# Antibody Fv design against a Haloferacales winged helix-turn-helix domain

The target is a winged helix-turn-helix domain from Haloferacales.

Target sequence: MYNPTNRSLGPLSGDAYEILLTAIEPSEGIAPEKALGNLREEGFSDGDAEFAIERLLLRGYLYEVDGELFITERAGSSSE

Starting Fv, numbered sequentially along the heavy chain (HC) and the light chain (LC): VH: QVQLQESGPGLVKPSETLSLTCTVSGGSSSLSDVRWGWIRQPPGKGLEWIGSITDDGITFYNPSLKSRVTISVDTSKNQFSLKMNSMTAADTAVYYCAREQLLVIFSLGIIALNALDYWGQGTLVTVSS VL: QSALTQPPSVSGAPGQRVAISCTGSSANIGGRSSVHWYQQLPRTAPKLLIYGGSNRPSGVPDRFSGSQSGTSASLVITGLQPEDEADYFCQSYLGGPNYIVFGTGTKVTVL

A model of the two together, with the target as the first chain:
């Protein structure tokens, strides 16, 4: 029986997260179009880029304020 | 459609741990691409979000409750669970489970809507000696 | 805890218009479509009524409408019906989708 306590991001979303970590300034937002553009420059298809960002939002690695995306700051909790 | 059903004891003694389970049914709904939440409502009072979980175990907790709450998921049973330690009379409430729907619309710049679109019927938990 | 503020009660006769305010701050209601509304009929679970500020799920009558601006949101019920007598809660979030906050609740009474 497979029973993980927490799961990491999949390869697609994990790669997207690392790319966005370099593209987004600490405590500053990025427009969704620019985030998608950064992923496409790294070889993501349009569909894969959107899917990756949706997964990052779902899993709390990103959040959105006023139409801009932000990297979630880690506090050592499992809520990211 | 999607249905949620809470189960667990209706009476808990002070200082003990509450344990509740929510069973998700209704056929076509995927456990992925949404979060699953616990909300409580003291009698005659308002709603308080406790926390949420994804199907792969990522948790999100109300900061005021985080130190005593654990949420878990068992995808093989289509269930997710709440444990809350150190119960007191102030924790007497109706406890609901709910589906937390995420919506992202890139072309409009609208990102993530954490709306609770399906709710269980709720279960009253009384904390009394 | 940072509850969103709602009036405790509003009332109206059948056919009238009532409005329910939901007041927050820049930390939770940020002027985008992130406010949701729930209807809770007596002794039942809440039901999603309005999402994303102004959108109605299938099955919700068009006499229910929502709007938001700045740090406030509003739910309007036109053509008030006896079955609309319920508690109404707004909901927003803090820090993106990671923290859900509810309003204090408004009891609507139909006279």
């Amino acid at each position: 029986m497979y029973n993980p306590t927490n799961r990491s991001l999949g390869p697609l979303s994990g790669d997207a997260y690392e790319i966005l970590l370099t593209a987004i300034e600490p405590s500053e937002g990025i427009a969704p179009e620019k985030a998608l553009g950064n992923l496409r420059e790294e070889g993501f298809s349009d569909g894969d880029a959107e899917f990756a960002i949706e997964r990052l939002l779902l899993r709390g690695y990103l959040y959105e304020v006023d139409g801009e995306l932000f990297i979630t700051e880690r506090a050592g909790s499992s809520s990211e | 459609q999607v249905q949620l059903q809470e189960s667990g004891p209706g009476l808990v003694k002070p200082s003990e741990t509450l344990s509740l389970t929510c069973t998700v049914s209704g056929g076509s709904s995927s456990l992925s691409d949404v979060r699953w939440g616990w909300i409580r409502q003291p009698p005659g009072k308002g709603l308080e979000w406790i926390g949420s979980i994804t199907d792969d175990g990522i948790t999100f907790y109300n900061p005021s409750l985080k130190s005593r709450v654990t949420i878990s998921v068992d995808t093989s049973k289509n269930q997710f669970s709440l444990k809350m330690n150190s119960m007191t009379a102030a924790d007497t409430a109706v406890y609901y489970c709910a589906r937390e729907q995420l919506l992202v619309i890139f072309s409009l710049g609208i990102i993530a809507l954490n709306a609770l679109d399906y709710w269980g019927q709720g279960t009253l938990v009384t904390v009394s000696s | 805890q940072s509850a969103l503020t709602q009036p405790p009660s509003v009332s109206g006769a059948p056919g009238q218009r009532v409005a329910i305010s939901c007041t927050g701050s820049s930390a939770n209601i940020g002027g985008r479509s992130s406010v949701h509304w729930y209807q809770q009929l007596p002794r039942t679970a809440p039901k999603l009524l309005i999402y994303g500020g102004s959108n109605r799920p299938s099955g919700v009558p068009d006499r229910f409408s929502g709007s938001q601006s700045g740090t406030s949101a509003s739910l309007v019920i036109t053509g008030l019906q006896p079955e609309d007598e319920a508690d109404y809660f707004c909901q927003s979030y803090l820090g993106g989708p990671n923290y859900i906050v509810f309003g204090t609740g408004t009891k609507v009474t139909v006279l």

All structures and changes in binding described here come from computational prediction, and none has been measured in the lab.

## The CDR loops around target Leu58 and Arg59

Carrying HC D56E and LC Y93F, the binder is predicted to attach to the target less firmly. In the parent, which is always the best design so far, HC Asp56 of CDR-H2 forms a salt bridge with target Arg59 and lies against target Arg7. LC Tyr93 of CDR-L3 makes no lasting contact. Glutamate keeps the charge but extends it, which may spoil the spacing. The mutant has no reliable pose, however, and the loss of the tyrosine hydroxyl could also matter.

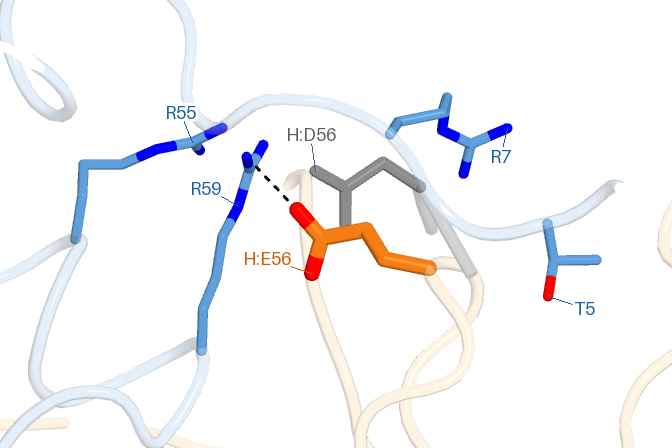
HC D56E near target Arg7, Arg55 and Arg59, with the old side chain in gray, the new one in orange and target residues in blue. Only one of the repeated predictions is pictured each time, with dashes for its possible hydrogen bonds; the text counts only contacts that most of the models share.

The next mutant combines HC L102I and I111D in CDR-H3, and the predicted verdict is an impaired binder. In the parent, HC Leu102 rests on target Leu58, and HC Ile111 covers target Pro32, Glu64 and Leu69. The mutant cannot be placed with confidence. An aspartate facing nonpolar side chains and a glutamate is a plausible cause, though moving the branch point at HC 102 may hurt too.

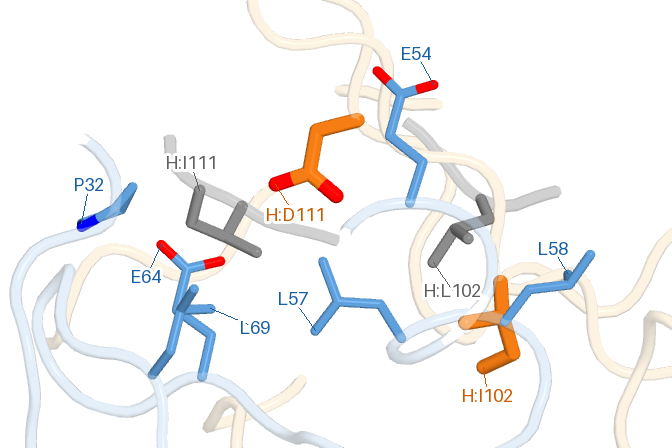
HC L102I and I111D beside target Pro32, Leu58, Glu64 and Leu69.

In the mutant with HC F60T and LC G30Y, modelled recognition of the target is poorer than in the parent. HC Phe60 of CDR-H2 lies over target Gly60, where the absence of a side chain lets a ring approach the backbone. Threonine probably cannot cover that surface. The other edit adds bulk to CDR-L1, where LC Gly30 only grazes target Asp66. No dependable pose emerges to separate these effects.

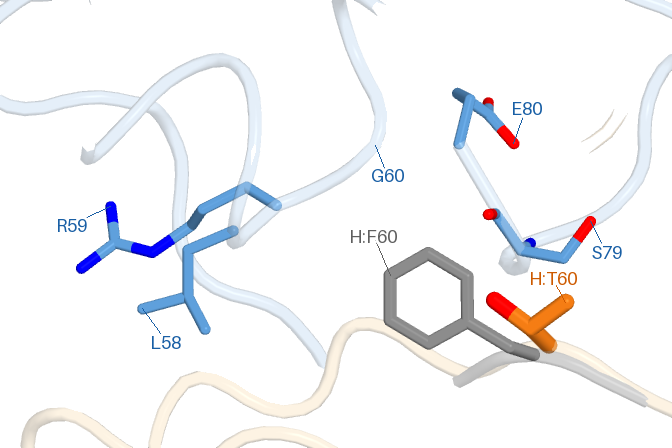
HC F60T, laid onto the parent's pose, near target Leu58, Arg59 and Gly60.

With HC R35Y and D55E, the binder is expected to hold the target more firmly. HC Arg35 of CDR-H1 hydrogen-bonds to the backbone of target Leu57 and Leu58. The tyrosine keeps the bond to Leu57 and still packs against Leu58, suggesting that a neutral ring with a hydroxyl suits this helix end. In CDR-H2, HC Asp55 has no stable partner, whereas the longer glutamate lies along target Arg59 and forms a salt bridge with it.

The pose also shifts. HC Thr54 gains a hydrogen bond to the backbone of target Arg59, HC Asp56 gains packing and a hydrogen bond with target Tyr61, and HC Asp56 and Ile58 stop packing on target Arg59. Neither edit can take the credit alone, and both are carried into the new parent.

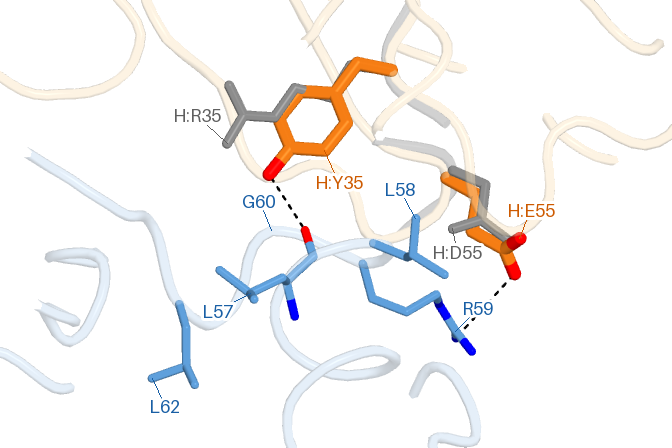
HC R35Y and D55E near target Leu57, Leu58 and Arg59, with the old binder laid onto the new pose.

## CDR-H2 and the rim of the site

For HC T54S with LC R32G, the computed verdict is a severely impaired binder. HC Thr54 both packs on target Arg59 and bonds to its backbone, and serine retains the hydroxyl without the methyl group. LC Arg32 of CDR-L1 forms a salt bridge with target Glu64, which glycine cannot do. Either loss could matter, and the mutant finds no convincing pose.

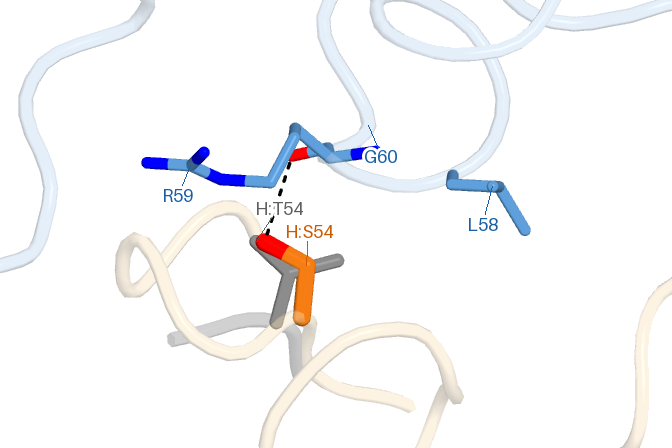
HC T54S beside target Leu58, Arg59 and Gly60.

With HC F60G and A112E, predicted recognition falls far below the parent's. HC Phe60 now spans target Gly60, Tyr63 and Thr72, and glycine removes the whole ring. HC Ala112 of CDR-H3 just brushes target Glu64, so a glutamate there may bring like charges together. The binder's placement becomes too uncertain to tell which matters more.

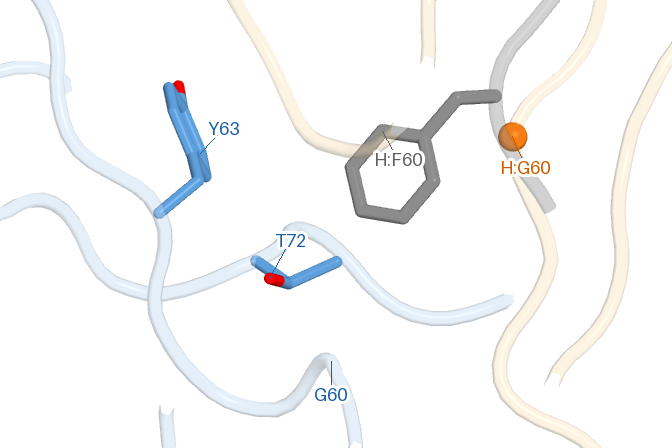
HC F60G next to target Gly60, Tyr63 and Thr72.

Carrying HC D33N, I58T and F106Y, the binder is predicted to attach far less firmly. In the parent, HC Asp33 of CDR-H1 pairs with target Arg55, HC Ile58 nestles among target Gly60, Tyr61, Thr72 and Arg74, and HC Phe106 of CDR-H3 rests on target Glu50 and Ile53. The edits remove a charge and make both nonpolar side chains more polar. Any of these could contribute, and there is no trustworthy pose to inspect.

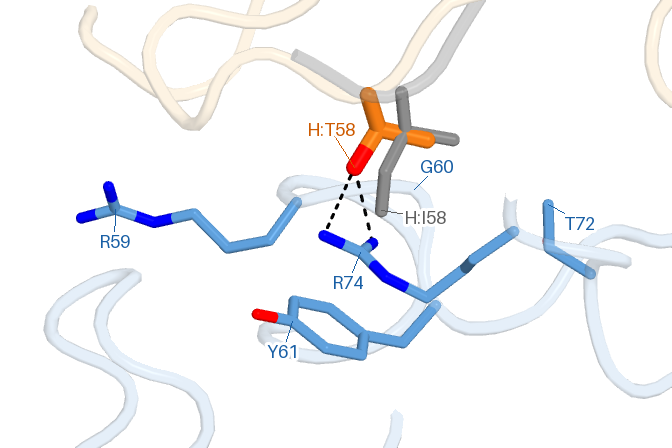
HC I58T among target Gly60, Tyr61, Thr72 and Arg74.

The mutant with HC E55D, F60V and L102K comes out as a much weaker binder in the prediction, with no settled pose. The edits shorten the acid that reaches target Arg59, shrink the ring over target Gly60, and put a charge where HC Leu102 meets target Leu57 and Leu58. Every smaller replacement for HC Phe60 has now accompanied a loss. That suggests the ring is useful, although it is never edited alone.

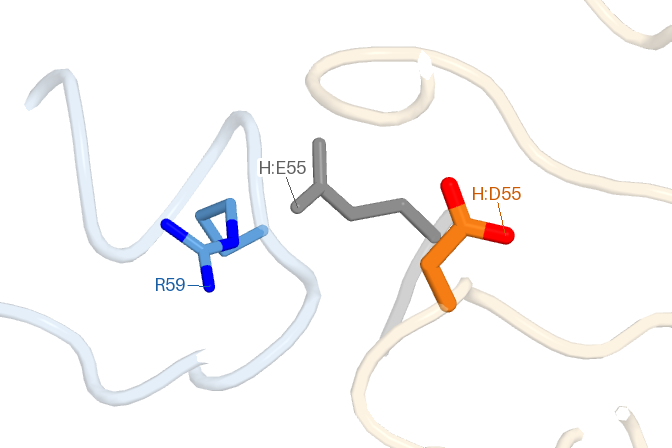
HC E55D facing target Arg59.

In the mutant with HC D56Q and LC P97R, computed recognition is poorer than in the parent. HC Asp56 has a salt bridge to target Arg59 and a hydrogen bond to target Tyr61. Glutamine makes neither and merely packs against these residues and target Ser8. HC Glu55 also lets go of target Arg59, which HC Asp33 picks up. In CDR-L3, LC Arg97 touches target Tyr63 as the proline does. Together with HC D56E, this suggests that HC 56 needs both the charge and the short reach of aspartate.

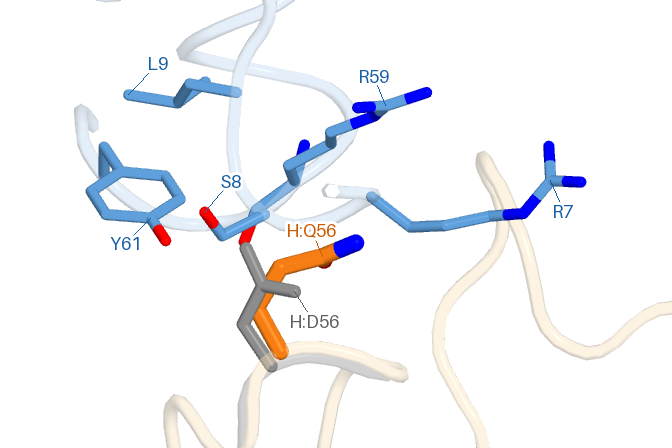
HC D56Q near target Ser8, Arg59 and Tyr61.

With HC D33F and F106R plus LC R32S, the binder is expected to grip the target less firmly. HC Phe33 packs on target Arg55 and Leu58, giving up the aspartate's salt bridge. HC Arg106 gains a salt bridge to target Glu54 but leaves the ring's place on target Glu50 and Ile53. LC Ser32 loses the pairing with target Glu64 and scarcely reaches target Asp66. Elsewhere, HC Ile58 comes off target Thr72 and HC Ile110 off target Glu64. The new contacts apparently do not repay these losses.

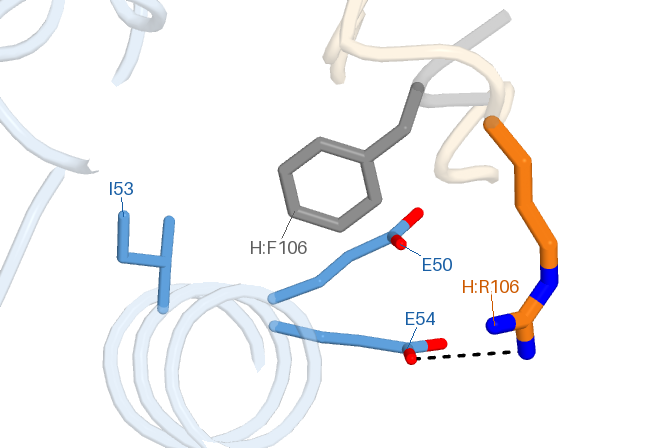
HC F106R beside target Glu50, Ile53 and Glu54.

The next mutant restores two starting residues through HC Y35R and E55D and adds HC A112G, and the predicted verdict is an impaired binder. HC Arg35 only skims target Leu57, Leu58 and Gly60, without the tyrosine's hydrogen bond. HC Asp55 keeps the salt bridge to target Arg59 but not the packing, and HC Gly112 loses the alanine's faint contact with target Glu64.

The pose moves, returning HC Ile111 to target Pro32 and Leu69 and bringing it onto target Leu57. Meanwhile HC Thr54 loses its backbone hydrogen bond, and HC Ile58 leaves target Gly60 and Thr72. This supports the idea that HC Tyr35 and Glu55 help seat CDR-H2, though the glycine clouds the comparison.

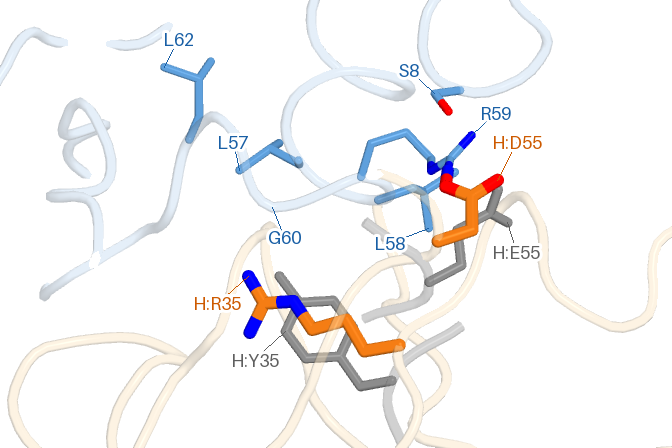
HC Y35R and E55D near target Leu57, Leu58, Arg59 and Gly60.

With HC T54D and I58L, modelled recognition is far poorer than in the parent, and no clear pose is found. Aspartate might seem a match for target Arg59, but HC Thr54 works through packing and a backbone bond, and HC Glu55 and Asp56 already supply negative charge. Leucine keeps the nonpolar character of HC Ile58 while changing its shape against target Tyr61. Both positions may depend on a beta-branched side chain of the right size and polarity.

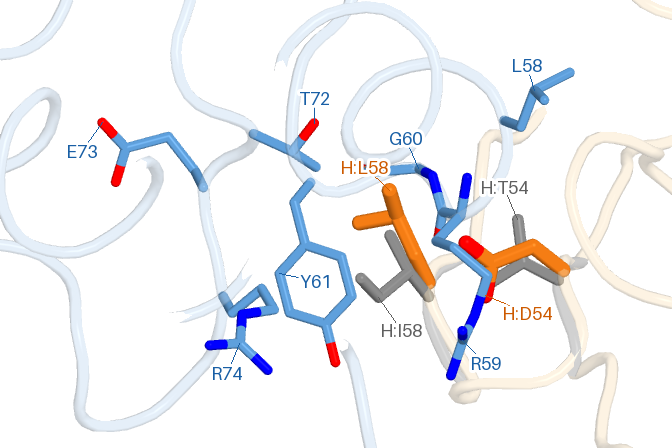
HC T54D and I58L, laid onto the parent's pose, near target Arg59, Gly60, Tyr61, Thr72 and Arg74.

## CDR-H3, the light chain and the surface around target Glu64

Carrying HC F106W and I110L with LC G95N, the binder is predicted to attach more firmly. HC Trp106 keeps the phenylalanine's contacts with target Glu50 and Ile53 and extends to target Leu36, so the larger ring seems to fill this patch between helices more fully. HC Leu110 stays on target Pro32 and Leu69, dropping the isoleucine's contacts with target Leu57 and Glu64. LC Asn95 of CDR-L3 reaches target Val65, where glycine has no steady contact. The backbone of HC Ala112 also gains a hydrogen bond to target Glu64. The edits' separate shares are unknown, and all three pass into the new parent.

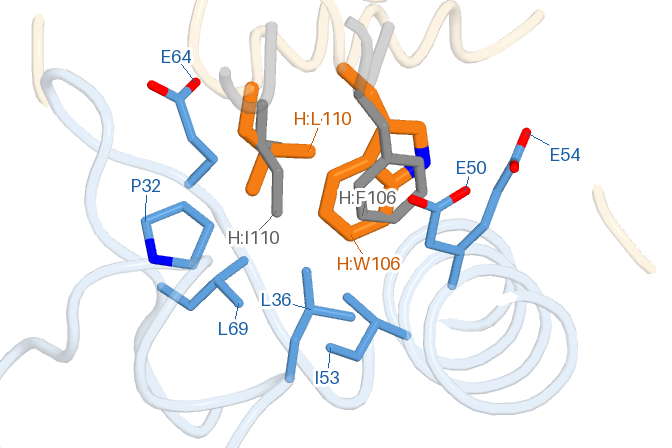
HC F106W and I110L against target Pro32, Leu36, Glu50, Ile53 and Leu69.

For HC I58D with LC R32Q, the computed verdict is a badly impaired binder with no credible pose. Aspartate puts a charge where HC Ile58 packs on target Gly60, Tyr61, Thr72 and Arg74, and the nearby arginine does not appear to compensate. In this parent, LC Arg32 forms salt bridges with target Glu64 and Asp66 and bonds to the backbone of the latter. Neutral glutamine cannot supply those charge pairs.

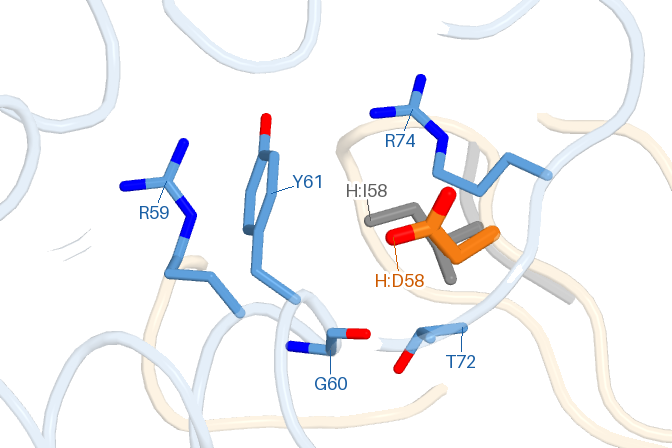
HC I58D, laid onto the parent's pose, among target Gly60, Tyr61, Thr72 and Arg74.

In the mutant with HC V104Y and L110N plus LC R32K, predicted recognition is far below the parent's. None of the new side chains holds a steady contact. Tyrosine may be too large for the place of HC Val104 on target Glu54 and Leu57, and asparagine too polar for target Pro32 and Leu69. LC Lys32 keeps the positive charge yet misses target Glu64 and Asp66. The pose shifts, bringing HC Asp33 onto target Leu58 and HC Ile111 onto target Glu64. HC Leu102 leaves target Leu57, and HC Ala112 loses its backbone bond.

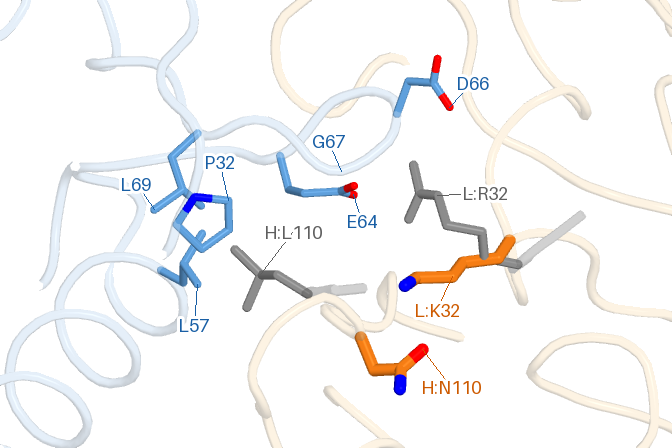
HC L110N and LC R32K near target Pro32, Glu64, Asp66 and Leu69.

With HC I111R and LC G31S, the binder is expected to hold the target more firmly. By now HC Ile111 hardly touches target Glu64, and HC Leu110 covers its original nonpolar patch. Arginine turns that marginal contact into a salt bridge, and HC Ala112 gains packing on target Leu57. LC 31 has no stable contact as either glycine or serine, so the arginine is the likelier cause, though it is not tested alone. A preference for positive charge here also fits the loss seen with HC I111D. Both edits are kept.

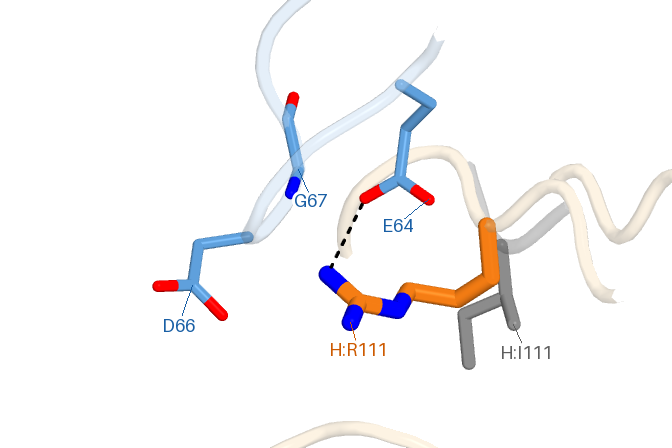
HC I111R beside target Glu64, Asp66 and Gly67.

## What the target asks of a binder

This last mutant is the best design overall, with a confidently modelled interface and predicted binding far better than the start's. It carries HC R35Y, D55E, F106W, I110L and I111R, together with LC G31S and G95N.

Final sequence: VH: QVQLQESGPGLVKPSETLSLTCTVSGGSSSLSDVYWGWIRQPPGKGLEWIGSITEDGITFYNPSLKSRVTISVDTSKNQFSLKMNSMTAADTAVYYCAREQLLVIWSLGLRALNALDYWGQGTLVTVSS VL: QSALTQPPSVSGAPGQRVAISCTGSSANIGSRSSVHWYQQLPRTAPKLLIYGGSNRPSGVPDRFSGSQSGTSASLVITGLQPEDEADYFCQSYLNGPNYIVFGTGTKVTVL

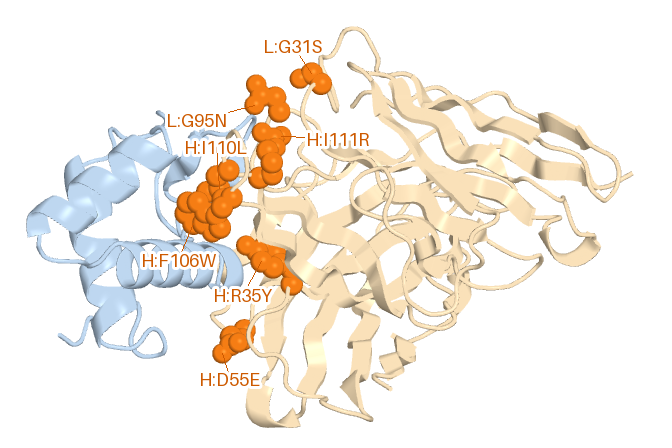
The whole final complex, with the target in pale blue, the binder in pale orange and the side chains that differ from the start as orange spheres.

Because edits always come in groups, the preference at each position is an inference. The predictions favor acids facing the target's helical arginines: HC Asp33 for Arg55, and HC Glu55 and Asp56 for Arg59. They also favor hydroxyls that reach the target's backbone, from HC Tyr35 to Leu57 and from HC Thr54 to Arg59. The loop at target Gly60 and Tyr61 appears to want the branched HC Ile58 and the aromatic HC Phe60.

In CDR-H3, the models prefer compact nonpolar residues, with HC Leu102 and Val104 on the helix around target Leu57 and HC Leu110 on target Pro32 and Leu69. A large ring suits HC 106, where tryptophan covers target Leu36 and Ile53 and, in the final model, hydrogen-bonds to target Glu54. LC Asn95 and Pro97 add packing on target Val65 and Tyr63.

Target Glu64 is best met by an arginine. HC Arg111 fills that role in the final model, where LC Arg32 is no longer among the contacts. Even so, every mutant that replaces LC Arg32 is predicted to bind worse. The predictions likewise argue against acids near target Glu64, smaller side chains at HC 60, and polar or charged residues on the nonpolar patches. Even conservative swaps at HC 54, 56 and 58 deserve caution.